The target was the RGS domain of mouse G protein-coupled receptor kinase 3.

Target sequence: TFDKIFNQKIGFLLFKDFCLNEIGEAVPQVKFYEEIKEYEKLDNEEDRLRRSRQMYDAYIMRELLSSTHQFSKQAVEHVQSHLSKKQVTATLFQPYIEEICESLRGDIFQKFMESDKFTRFC

Starting minibinder: MSVDEQIRAVEEIMEPAIRHFSTRILDLYAIAEDEGGDPEARARAARELRAAQAQHLALADPLYRELAELLRQQRRERRRAGLPPAQ

In silico complex, binder last:
């Protein structure tokens, strides 16, 4: 199912390619997910503070500028609260991971499972 | 000017604007959420936060519309040339 495929490197890469190259949907969400996973690997606060601010500007501020809001007020406020106090743990973006996965688990993942790309993988 | 050059030009304007507003918004958020702070200062910061978010949206919206159109044009041109999306 979604969790089993998404947690495998090959499965995720096929899903990412599907989103980027076949349907052109969820591109910012998949890219943000990828960057959050790399952020979680950072091992010092200086790198986390620098990277989290770059990611906030690139993904969260730009999403707030859009006419559609894909993420909850709670997720945005969680990140804003911690960033404003420079409290940057590895799990800073966890609410966004949860919401991205929930968003992708629906129609987009179903389309992927019905695609030639998934069928050939299996 | 190529579509790629136009995209870079818009992004060069957008990046410092986003950084400016994000700095302002985070600074105001820190004041508004300071549980030990002066209640009047917190209330003023919360109002200024909402105003800064609205100002940011109003100033950035034309740039986002221009960027979105340029990205659609870039996709059309790459499809005609048989190239993958620029990602």

All structures and binding effects here were predicted by computation, and none was measured experimentally.

## Mutant L57Y

L57Y was predicted to be tolerated, with no advantage over the starting design, which remained the template (the best design so far). Both side chains packed from binder helix 2 against target Leu65, although binder Ile18 lost contact with that leucine. The ring found no additional partner.

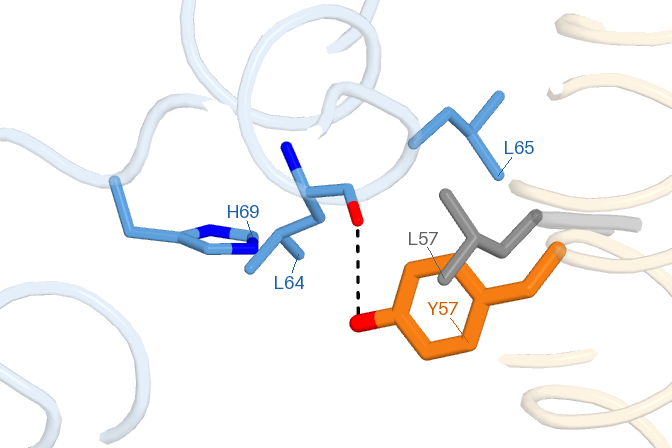
L57Y, with the old side chain in gray, the new one in orange, and target Leu64, Leu65 and His69 in blue. Throughout, dashed lines are the polar contacts of just the one model drawn; the text goes by what most predictions agree on, which may be fewer bonds.

## Mutant Y64I

The calculation favored Y64I, and this mutant became the template. On helix 2, tyrosine had lain against target Arg62 and Leu65, whereas isoleucine met Leu65 and Ser66. Binder Phe21 gained contact with target Leu65, while binder Ile18 and His56 lost some packing. The smaller hydrophobic side chain may have let the helices settle more comfortably.

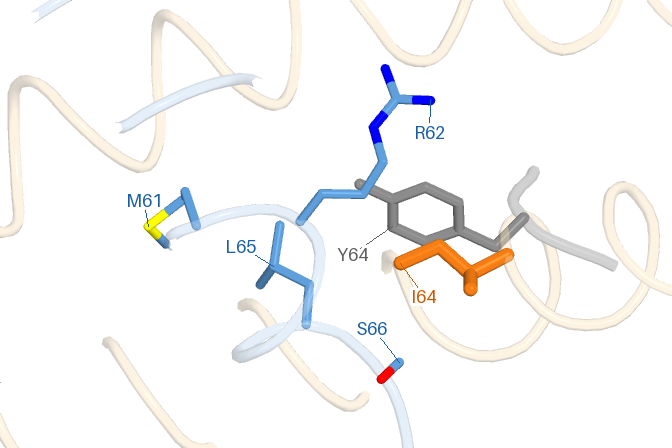
Y64I beside target Met61, Arg62, Leu65 and Ser66.

## Mutant I18H

I18H was predicted to be severely damaging and was dropped. Ile18, on binder helix 1, had nestled against target Asp57, Met61 and Arg62. The mutant could not be placed reliably, leaving no new contacts to interpret, but a flat, polar imidazole plausibly made a poor substitute for branched hydrocarbon beside the methionine.

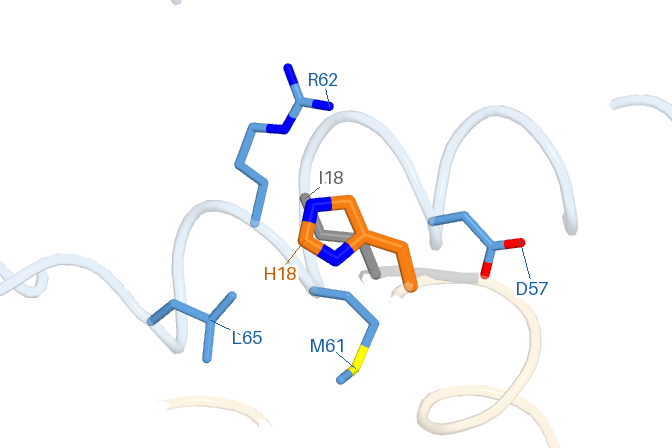
I18H with target Asp57, Met61, Arg62 and Leu65.

## Mutant A60L

A60L was tolerated in the calculation, leaving the template unchanged. Like alanine, leucine touched target Leu65 from helix 2. Binder Ile25 and His56 gained packing, but the salt bridge from binder Glu11 to target Arg62 disappeared, as did binder Phe21's contact with target Leu65. These shifts may have cancelled out.

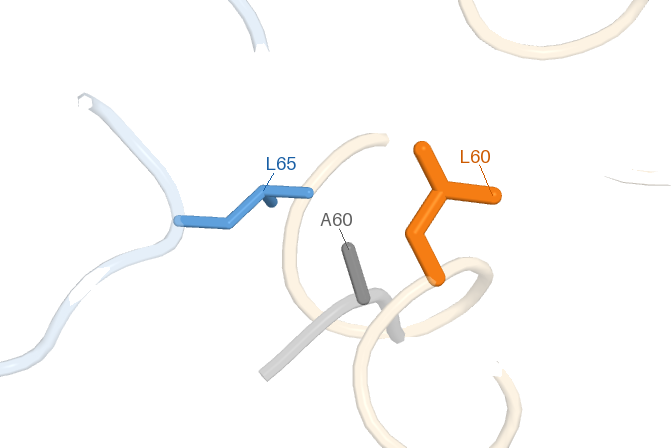
A60L next to target Leu65.

## Mutant H56F

The calculation was indifferent to H56F, so it was not kept. On helix 2, histidine had only grazed target Met61 and Leu65. Phenylalanine packed against both, as suits a nonpolar ring, but binder Phe21 lost its contact with that leucine, possibly offsetting the gain.

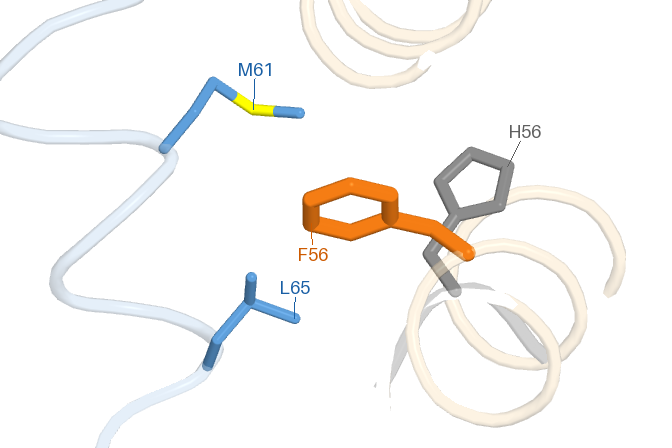
H56F alongside target Met61 and Leu65.

## Mutant Q87E

Q87E was predicted to be neutral and was left behind. The binder's terminal glutamine had skimmed target Leu20, Asn21 and Lys31, while glutamate made a backbone hydrogen bond to Lys31. A bond at the end of a loop probably contributed little.

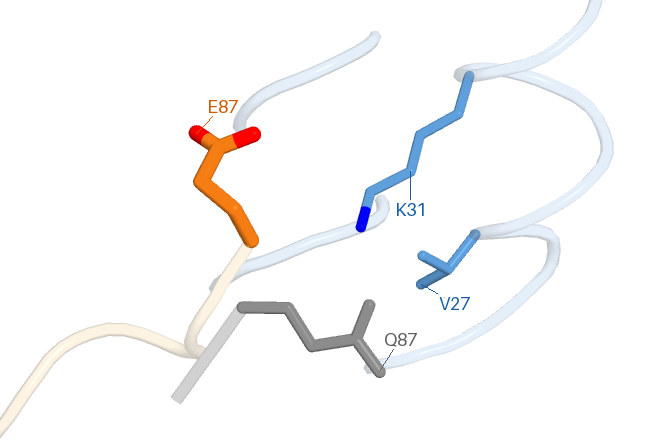
Q87E near target Val27 and Lys31.

## Mutant D61Q

D61Q was predicted to be advantageous and joined Y64I in the template. The helix 2 aspartate had hydrogen-bonded to the backbone of target Ser67, yet glutamine only brushed target Leu65, Ser66 and Ser67. The contacts did not explain the gain, though removing a charge beside a hydrophobic patch may have lowered the cost of shedding water.

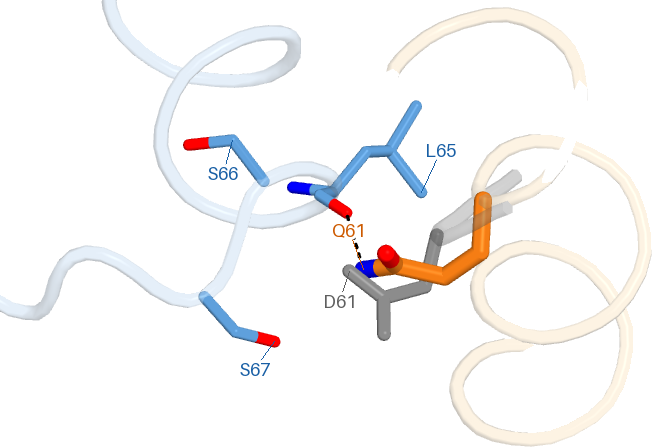
D61Q with target Leu65, Ser66 and Ser67.

## Mutant T23F

The calculation strongly disfavored T23F, and the template kept its threonine. A hydrogen bond from this helix 1 position to target Arg53 gave way to ring packing. Binder Arg19 also lost its contact with target Arg53 and its salt bridge to target Asp57, although binder His56 gained packing. The bulky ring may have disturbed this polar cluster.

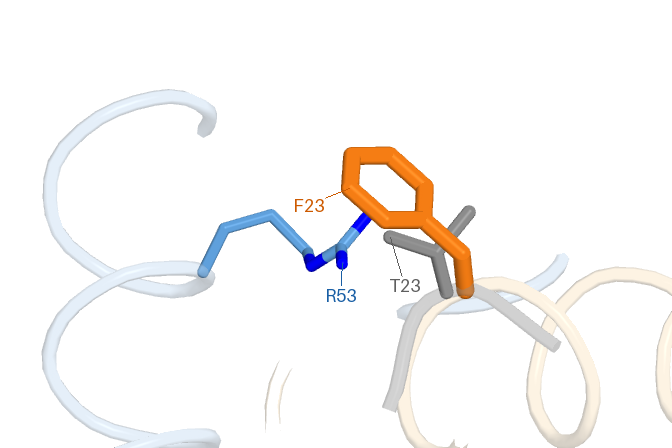
T23F beside target Arg53.

## Mutant L26V

L26V was predicted to be highly damaging and was discarded. Leucine had reached from helix 1 to target Arg53, Tyr56, Leu83 and Ser84, and no dependable binding arrangement emerged with valine. Though also hydrophobic, valine is shorter and less suited to helices, so it probably could not fill the same space.

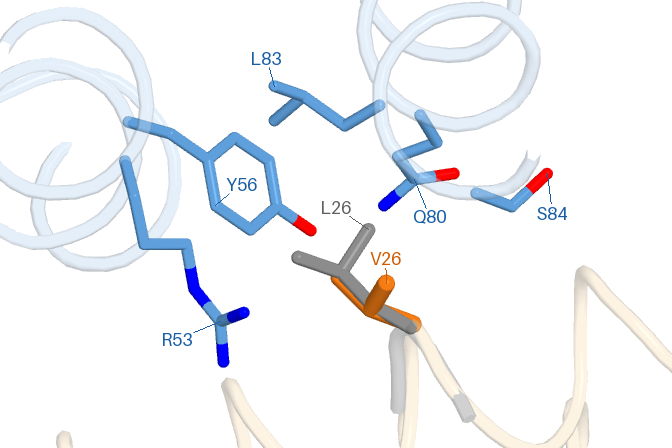
L26V among target Arg53, Tyr56, Gln80, Leu83 and Ser84.

## Mutant A30W

A30W was heavily disfavored by the calculation and went no further. Alanine on helix 1 had rested against target Ser84. The mutant docked differently, with tryptophan against target Pro28, Arg62 and Glu63, suggesting that the original arrangement had no room for an indole.

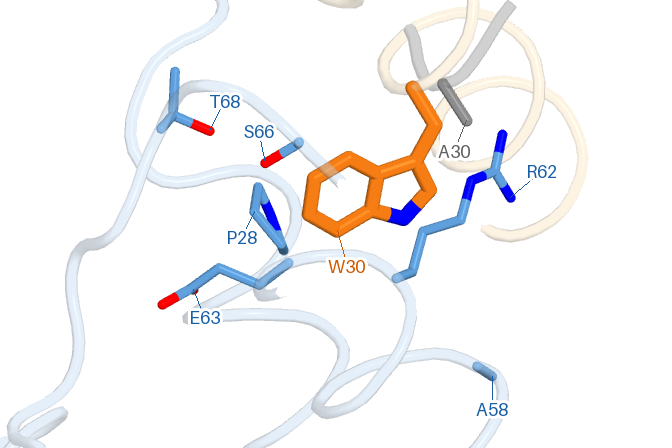
A30W, with the old binder overlaid on the new pose, near target Pro28, Arg62 and Glu63.

## Mutant L26S

The change L26S was predicted to be very damaging, so leucine stayed. Its packing around target Tyr56 and Leu83 had no identifiable replacement, because the mutant's placement was uncertain. Serine is small and polar, and together with valine it suggested that this position needed both reach and hydrophobic surface.

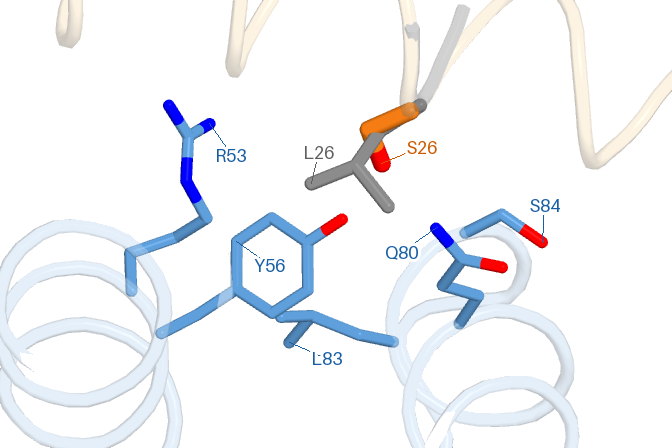
L26S overlaid on the earlier pose, with target Arg53, Tyr56, Gln80, Leu83 and Ser84.

## Mutant S22F

The calculation sharply disfavored S22F, which was rejected. Serine on helix 1 had hydrogen-bonded to target Arg53 and Asp57 while fitting against target Tyr56 and Met61. Phenylalanine yielded no trustworthy complex. Its side chain cannot make those bonds and was probably too large for the site.

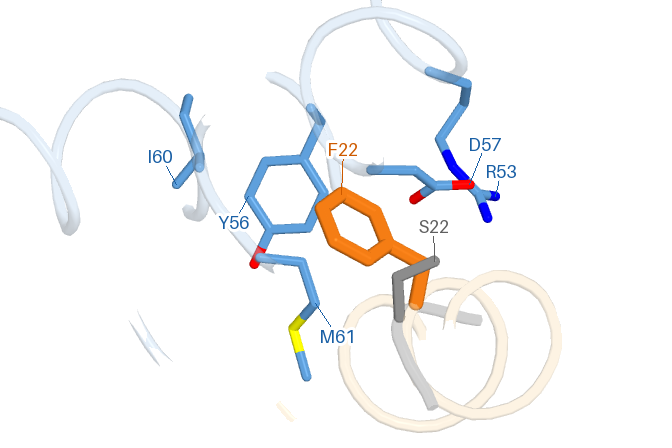
S22F overlaid on the earlier pose, with target Arg53, Tyr56, Asp57, Ile60 and Met61.

## Mutant A60G

A60G was favored by the calculation and entered the template. Glycine gave up most of alanine's contact with target Leu65, and binder Phe21 lost its own. However, binder Ile25 and His56 now packed against target Met61, and the histidine hydrogen-bonded to its backbone. Since leucine had been tolerated here, a subtle repositioning seemed likelier than simple relief of crowding.

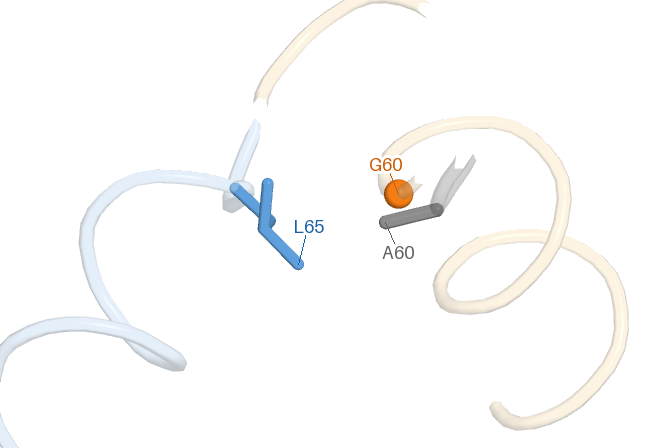
A60G next to target Leu65.

## Mutant F21Y

F21Y was predicted to be tolerated without benefit and was not adopted. Either ring on helix 1 made only glancing contact with target Met61, so the added hydroxyl apparently had little to do. Elsewhere, binder Gln87 lost a hydrogen bond to target Asn21.

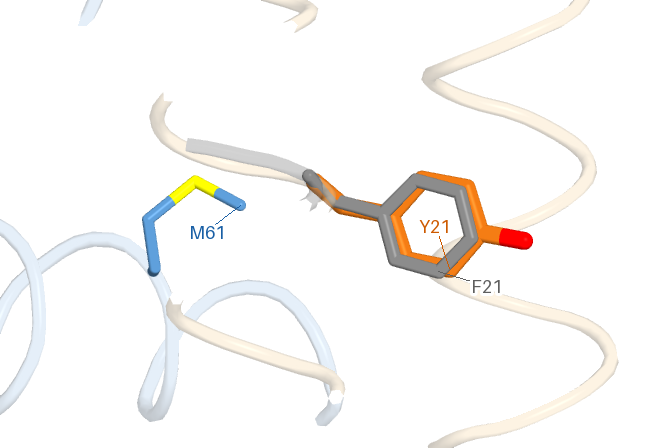
F21Y near target Met61.

## Mutant T23E

T23E came out neutral in the calculation, and the template stood. Glutamate scarcely reached target Arg53, giving up threonine's hydrogen bond. Binder Arg19 lost its salt bridge, and binder His56 and Gln87 lost hydrogen bonds. The predicted damage from T23F therefore probably reflected aromatic bulk more than the missing polar bonds.

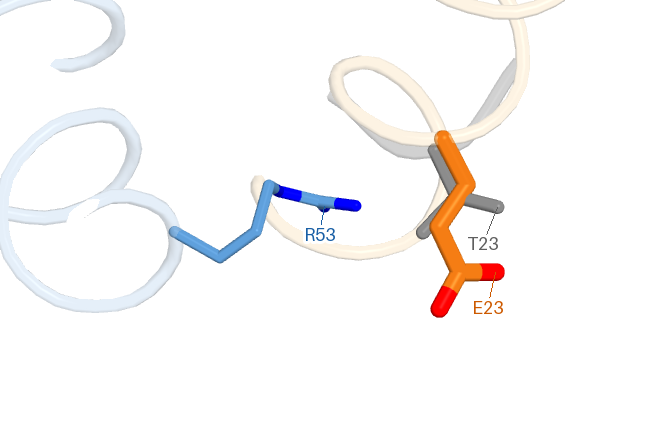
T23E beside target Arg53.

## Mutant R19Y

The calculation neither favored nor disfavored R19Y, so arginine remained. On helix 1, it had formed a salt bridge with target Asp57 while lying against the similarly charged target Arg53. Tyrosine kept that packing and made a backbone hydrogen bond to Arg53. Reduced repulsion may have balanced the lost bridge.

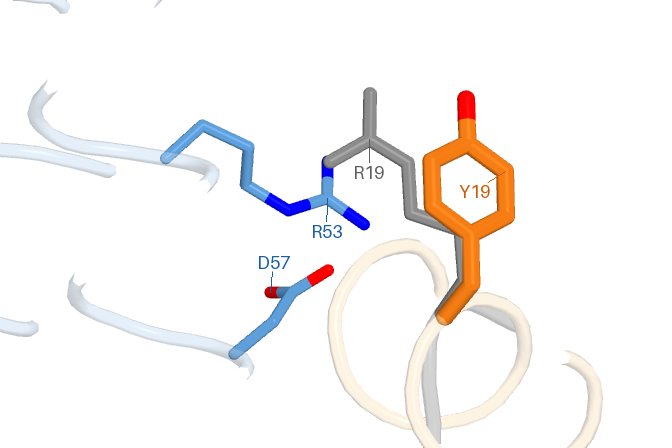
R19Y with target Arg53 and Asp57.

## Mutant I64H

I64H was predicted to be tolerated but no better, and was not carried forward. Histidine retained isoleucine's contact with target Leu65 and added target Ser66, while binder Ile25 lost contact with target Met61. This position apparently accepted some polarity in a side chain smaller than tyrosine.

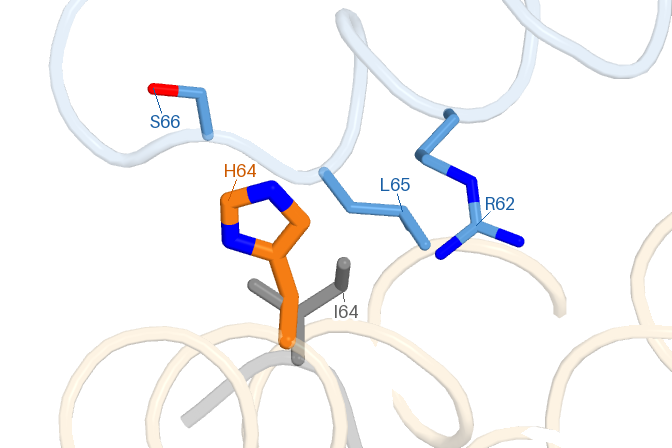
I64H near target Arg62, Leu65 and Ser66.

## What the predictions favored

The best design combined Y64I, D61Q and A60G. The calculation strongly favored it over the start and modelled its interface with confidence.

Final sequence: MSVDEQIRAVEEIMEPAIRHFSTRILDLYAIAEDEGGDPEARARAARELRAAQAQHLALGQPLIRELAELLRQQRRERRRAGLPPAQ

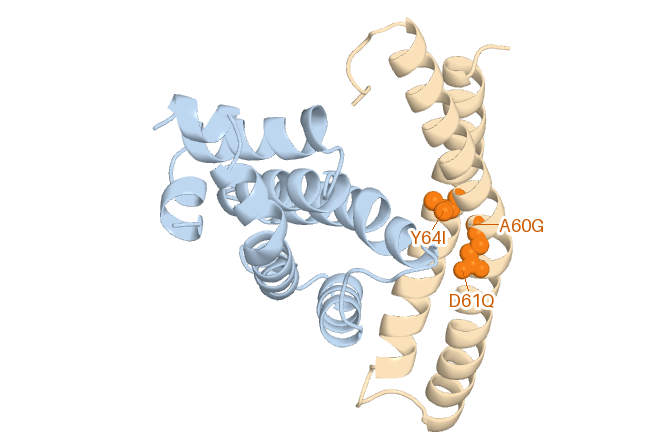
The final complex, with the target in pale blue, the binder in pale orange, and the changes Y64I, D61Q and A60G as orange spheres.

The predictions favored a binder anchored by helix 1. That meant a branched hydrophobic Ile18 against target Met61, a small hydrogen-bonding Ser22 at target Arg53 and Asp57, a Leu26 long enough to reach target Tyr56 and Leu83, and a compact Ala30 by target Ser84. Binder position 23 accepted polar threonine or glutamate.

Helix 2, facing target Leu65, was more forgiving. There the calculation preferred glycine at 60, uncharged glutamine over aspartate at 61, and isoleucine over tyrosine at 64, where histidine did about as well as isoleucine. The alternatives tried at binder positions 19, 21, 56, 57 and 87 made little predicted difference.

The changes to avoid, by these predictions, were large aromatics at binder positions 22, 23 and 30, histidine at 18, and shorter side chains at 26.